Client: Which surface of the target does this nanobody cover? The target is an EVE domain-containing protein from a Candidatus Saccharibacteria bacterium.

Target sequence: MEYWLVKADPETDYSIDDLKRDKHTVWDGVHNFAAIGHIKRMNPGDFVYIYHSQKAKSIVGMAEVSGNPFENHDDPRPSWAVELTFVKKTRPVTLQDIKNEPICADWQLVRNSRLSVMPVPRSVNTWLEQQTAESD

Starting nanobody: QVQLQESGGGLVQAGGSLRLSCVASGRTDSLKTMVWFRQAPGKERKFVAAILEEYTNYAESVKGRFTISRDNAKNTVHLQMNSLKPEDTAVYYCHSVDTVTLEPYWGKGTQVTVSS

Here is the predicted structure of the unmutated complex.
Amino acid sequence: MEYWLVKADPETDYSIDDLKRDKHTVWDGVHNFAAIGHIKRMNPGDFVYIYHSQKAKSIVGMAEVSGNPFENHDDPRPSWAVELTFVKKTRPVTLQDIKNEPICADWQLVRNSRLSVMPVPRSVNTWLEQQTAESD
Amino acid sequence: QVQLQESGGGLVQAGGSLRLSCVASGRTDSLKTMVWFRQAPGKERKFVAAILEEYTNYAESVKGRFTISRDNAKNTVHLQMNSLKPEDTAVYYCHSVDTVTLEPYWGKGTQVTVSS
């Protein structure tokens, strides 16, 4: 079982509340080669933190990977997609909180602001579980 | 400890109906989203329908034919399957993730076979 993070702009793309409403969605629109490589490594049963980009800059919820990754032929650019099923909303864990935490210093969320899909290292996930224990 | 148990599968002719049930037992308070998946022989497990509170979603291939519903008093989720097609032949699984522990739970599955 692995943990991942995916980013979306809640105002122009897709929010945690949209995912809660939908329960299940195809996470698509991923074109960056490194991010596609991470999607291709996901397996059903993995967990995914949902990160709101732009003004929010926060982890705001979790989903479960609910299908094998697949090439998205409906996208005009080369892309891969994966099915996600809503698990929960969490209290926000801000990018600033993450940057202030020494355990997260080498995490790609801190080191590569352009990457929209990434693994969550086990030490980082242990900290995130503590930060996100309460949910609405 | 949580257990999910499906029932209601069987053999039915195309155009027919079946109603699946999934009973959850044990500590179920943190089982929020309930999901039906299905798996045809030699194929991947696929999303069918999900329910959270009273709101629902469906795979495109079953919209208008299947209805998911929930009876919280009995910790039971139902899948009403109408206008069944041979393509609906699969083992149907009930699934949820505990939102506190993140433990996944799966039922054993129930076989649905739709003959032409």

Consultant: It covers several strands and the adjoining helix and loop residues. With each chain numbered sequentially, the binder's CDR2 meets the polar target stretch from Lys20 to His24, while CDR3 lies over a hydrophobic patch of target Phe47, Met62 and Val87. Every structure and binding verdict here comes from calculation, with nothing measured.

Client: What does binder Leu52 to Val do in CDR2?

Consultant: It is predicted to diminish binding sharply. Leu52 rests against target Lys20, Lys23 and Phe86, and the mutant has no reliable bound position. Valine is a carbon shorter and may not reach the aromatic ring and the lysines' hydrocarbon stems.

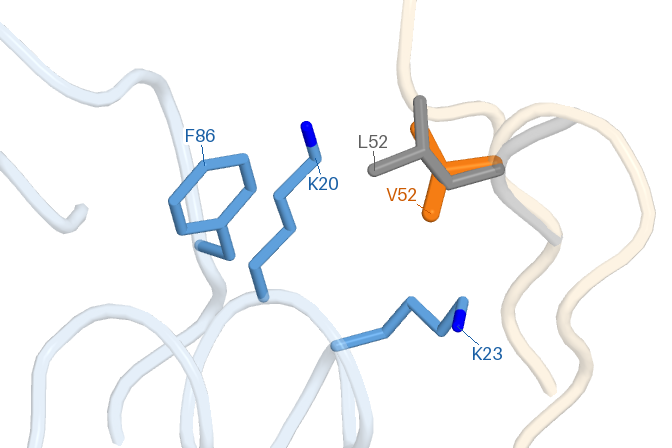
Leu52 to Val is overlaid on the parent's pose, with the old side chain gray, the new one orange, and target Lys20, Lys23 and Phe86 blue. The close-ups each come from a single predicted structure, whose polar contacts are dashed; the text goes by what most predictions agree on, which may be fewer bonds.

Client: And Leu52 to Ile?

Consultant: The calculation strongly disfavors it, and the pose is uncertain. Isoleucine matches leucine in size but, like valine, branches next to the backbone, so shape probably matters here.

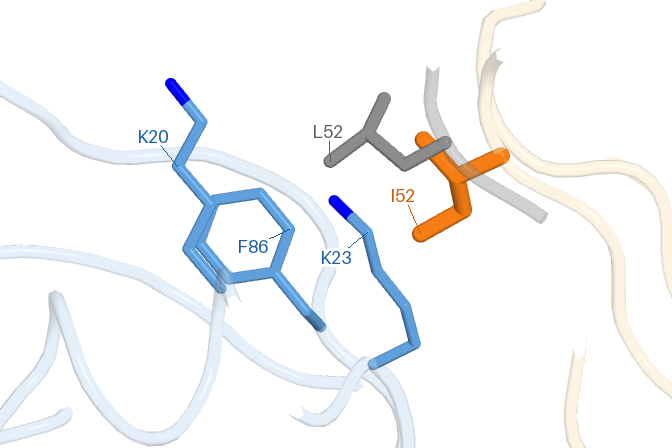
Leu52 to Ile is shown with target Lys20, Lys23 and Phe86.

Client: What about Leu102 to Thr, in CDR3?

Consultant: This mutant is expected to be a weaker binder. Leu102 lies against target Phe47 and Met62. Threonine's contacts cannot be assigned, but a shorter, polar side chain presumably covers that greasy pair less well.

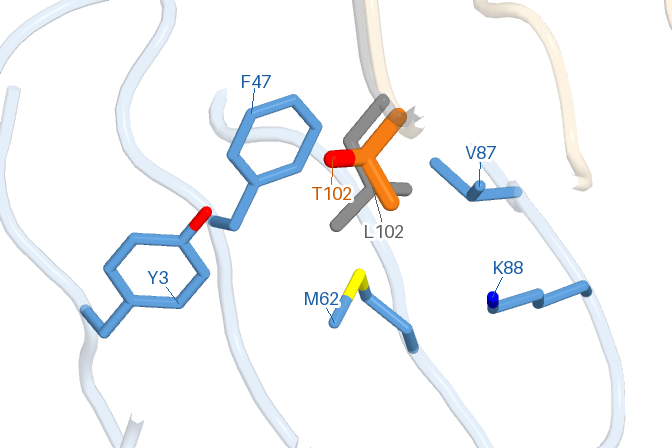
Leu102 to Thr appears near target Tyr3, Phe47 and Met62.

Client: Suppose Thr33 to Val in CDR1, Tyr55 to Ile in CDR2 and Thr99 to Arg in CDR3 come together?

Consultant: That gives a much poorer predicted binder. In the parent, Thr33 sits against target Lys23, which Tyr55 only grazes. Thr99 contacts target Val87 and Lys88, with a backbone hydrogen bond to the latter. The mutant cannot be placed reliably, and no single substitution can be blamed.

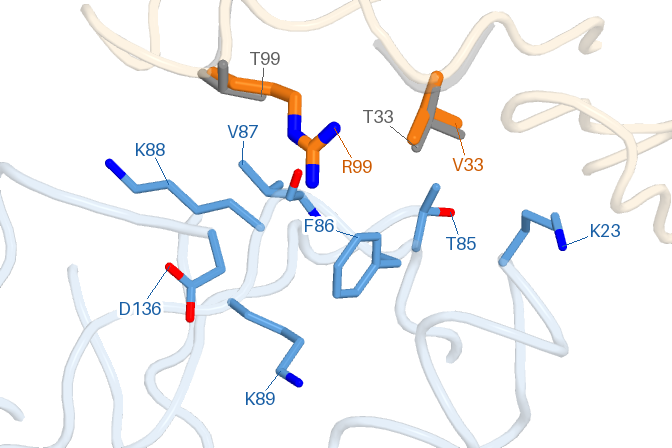
Thr99 to Arg and Thr33 to Val are overlaid on the parent's pose near target Lys23, Val87 and Lys88.

Client: How does Tyr55 to Arg fare alone?

Consultant: It is predicted to be very harmful. Tyrosine's light contact seems little to lose, but arginine would bring a long, positive side chain near target Lys23. Repulsion or crowding is plausible, though there is no dependable pose to confirm either.

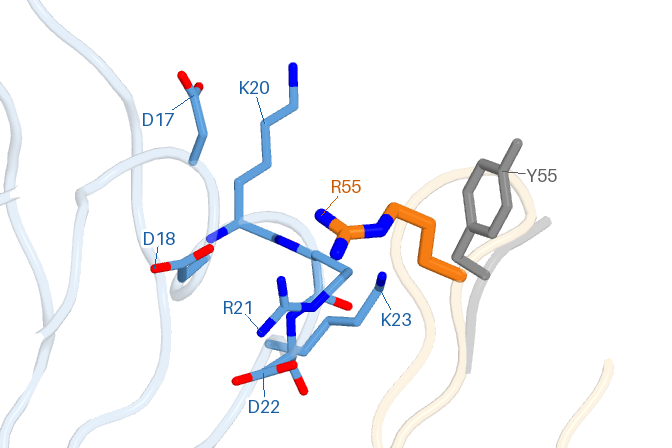
Tyr55 to Arg is overlaid on the parent's pose beside target Lys20, Arg21 and Lys23.

Client: What happens with Leu102 to Gly?

Consultant: A far weaker binder is expected, with no settled pose. Glycine removes the whole side chain that covers target Phe47 and Met62, and may also loosen CDR3.

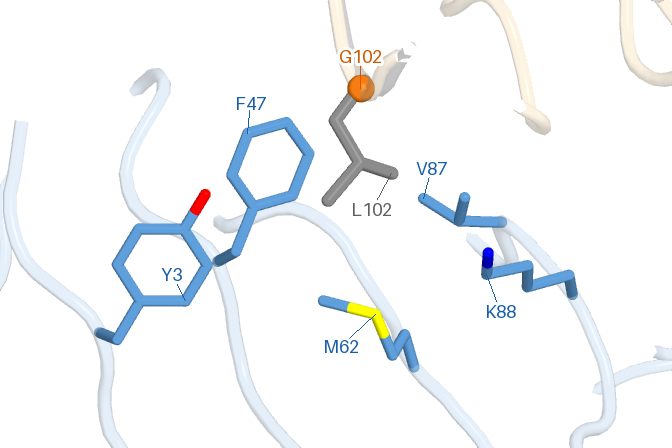
Leu102 to Gly is set on the parent's pose by target Phe47, Met62 and Val87.

Client: What if Asn57 to Leu, in CDR2, accompanies Thr33 to Val and Thr99 to Met?

Consultant: The result is a far poorer predicted binder. Asn57 hydrogen bonds to the backbone of target Asp22 and His24, which leucine's side chain cannot do. The threonines' contacts with target Lys23, Val87 and Lys88 may change too, and with the pose in doubt the cause stays open.

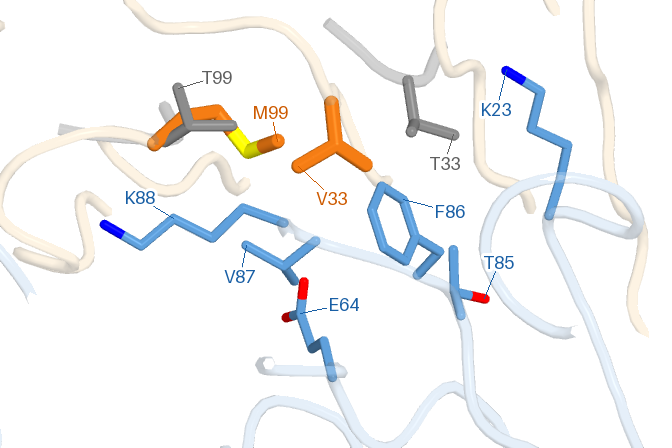
Thr99 to Met and Thr33 to Val are shown with target Lys23, Val87 and Lys88.

Client: And Leu102 to Ala?

Consultant: It is heavily disfavored by the calculation. Its placement is unclear, but a methyl group probably cannot reach target Phe47 and Met62. Threonine's milder loss fits the idea that bulk counts here.

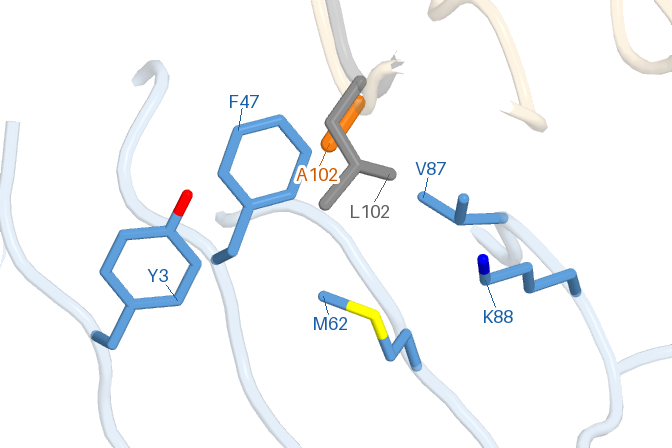
Leu102 to Ala is drawn with target Phe47, Met62 and Val87.

Client: What does Ala50 to Glu do in CDR2?

Consultant: It is predicted to diminish binding greatly. Ala50 nestles against target Lys23, so a negative charge might seem attractive, yet no convincing complex emerges. There may be too little room for glutamate, and target Asp22 could repel it.

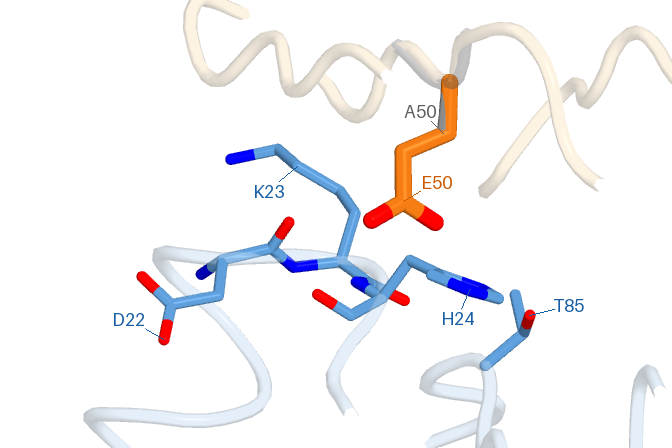
Ala50 to Glu is overlaid on the parent's pose near target Asp22, Lys23 and His24.

Client: How about Val100 to Arg, in CDR3?

Consultant: This is predicted to boost binding, and the mutant replaces the starting design as the parent. Val100 has no consistent target contact, whereas arginine brushes target Glu134. Charge attraction may help, although so faint a contact explains little.

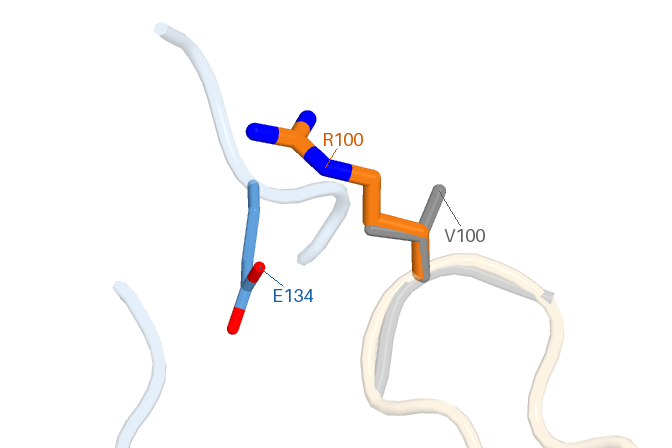
Val100 to Arg is shown with target Glu134.

Client: And Val97 to Leu in the same loop?

Consultant: It is a much poorer predicted binder than the new parent. Val97 fits against target Phe47 and Val87, while the mutant lacks a trustworthy pose. Leucine is also hydrophobic, but its extra length may overfill a snug space.

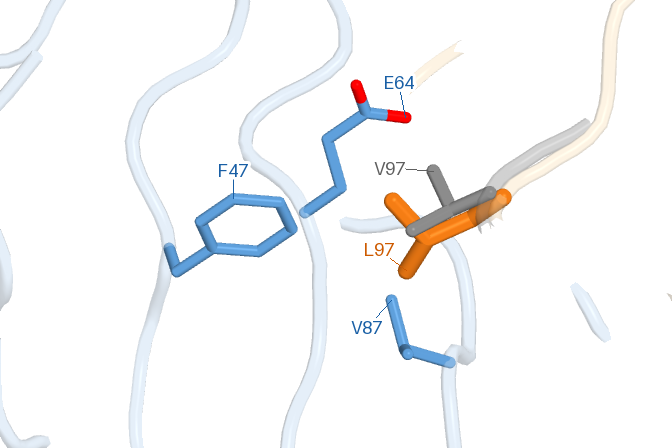
Val97 to Leu is set on the parent's pose with target Phe47, Glu64 and Val87.

Client: What about Asn57 to Tyr, with Thr99 to His and Arg100 to His?

Consultant: The set is predicted to be very harmful. A bulky tyrosine would probably struggle to keep asparagine's hydrogen bonds to target Asp22 and His24. The parent's contacts with target Val87, Lys88 and Glu134 could also suffer, but the pose is unresolved and the effects cannot be separated.

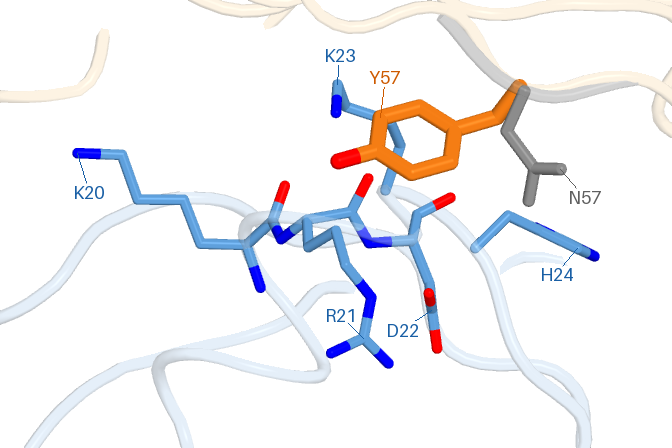
Asn57 to Tyr is overlaid on the parent's pose by target Asp22, Lys23 and His24.

Client: What does Tyr55 to Ser do?

Consultant: It is strongly favored by the calculation and joins Arg100 in the parent. Tyrosine only skims target Arg21 and Lys23, while serine hydrogen bonds to Lys23. The gain comes even though binder Asn57 loses its bond to the backbone of target His24. A small polar group seems to suit this spot better than a large one such as tyrosine or arginine.

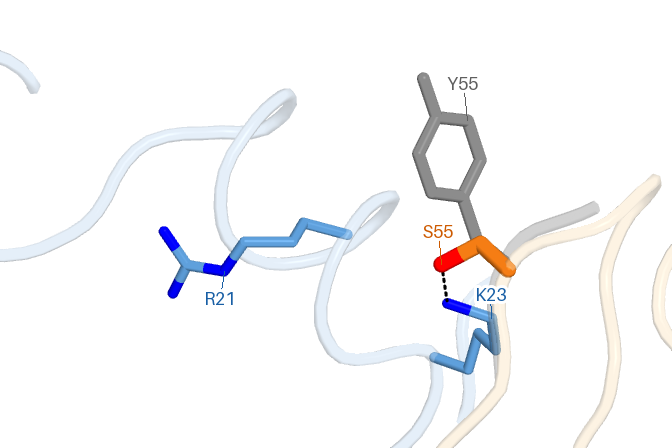
Tyr55 to Ser appears beside target Arg21 and Lys23.

Client: And Lys32 to Pro and Thr33 to Leu in CDR1, with Pro104 to Lys in CDR3?

Consultant: This mutant is expected to be a stronger binder, so all three substitutions pass into the parent. Position 32 makes no lasting target contact either way. Leu33 keeps the contact with target Lys23 and adds Phe86. Where Pro104 just grazes target Glu64, Lys104 lies along target Met1, Gly45 and Phe47 and hydrogen bonds to the Gly45 backbone. Longer reach may help at both positions, but the credit belongs to the group.

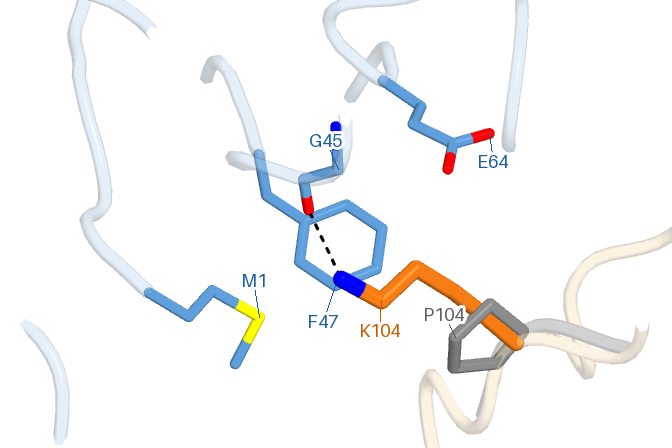
Pro104 to Lys is drawn with target Met1, Gly45, Phe47 and Glu64.

Client: What about Leu33 to Ile, Leu52 to Arg and Leu102 to Ile together?

Consultant: They are predicted to diminish binding severely, so the parent stays. Leu33 and Leu52 share target Lys23 and Phe86, and Leu102 covers target Phe47 and Met62. Arginine near lysines and the altered branching could each hurt, but no clear pose or single substitution settles the cause.

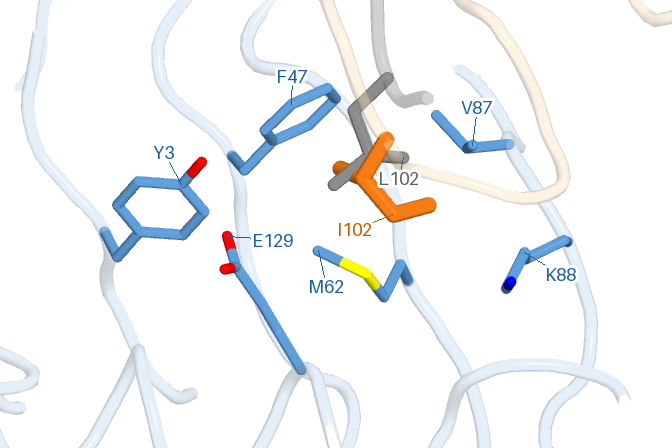
Leu102 to Ile is shown near target Phe47, Met62 and Glu129.

Client: Which design is best overall?

Consultant: The one carrying Lys32 to Pro, Thr33 to Leu, Tyr55 to Ser, Val100 to Arg and Pro104 to Lys. It is a far better predicted binder than the start, with a confidently modelled interface.

Final nanobody: QVQLQESGGGLVQAGGSLRLSCVASGRTDSLPLMVWFRQAPGKERKFVAAILEESTNYAESVKGRFTISRDNAKNTVHLQMNSLKPEDTAVYYCHSVDTRTLEKYWGKGTQVTVSS

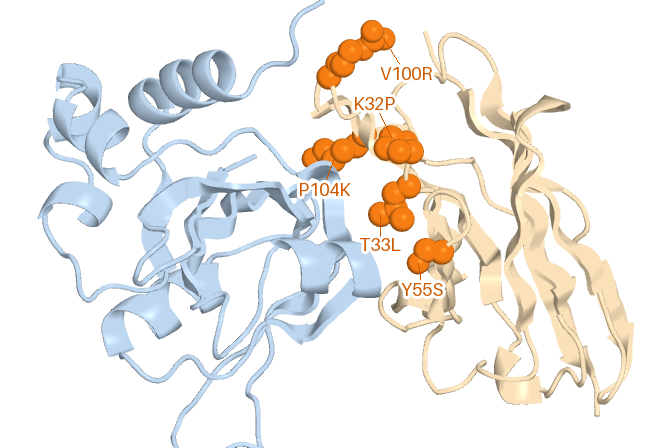
The final complex has the target in pale blue, the binder in pale orange and the substituted side chains as orange spheres.

Client: So what does this target want from a binder?

Consultant: The predictions favor closely fitted hydrophobic side chains: binder Val97 and Leu102 on the patch around target Phe47, and binder Leu52 by target Lys23 and Phe86. Binder Leu33 and Lys104 extend that coverage, though they are favored only as part of a group. Along target Asp22 and Lys23, the preferred binder residues are compact: Ala50 for packing, Ser55 and Asn57 for hydrogen bonds. Binder Arg100 is favored near target Glu134.

Binder His95 and Thr99 add hydrogen bonds to target Glu64 and Lys88. In the unvaried framework, binder Phe37 and Phe47 rest on target Ser66 and His24, binder Glu44 hydrogen bonds to target Asn68, and binder Lys46 forms a salt bridge with target Glu83.

The predictions argue against shrinking binder position 102, lengthening 97, branching next to the backbone at 52, and placing glutamate at 50 or arginine at 55.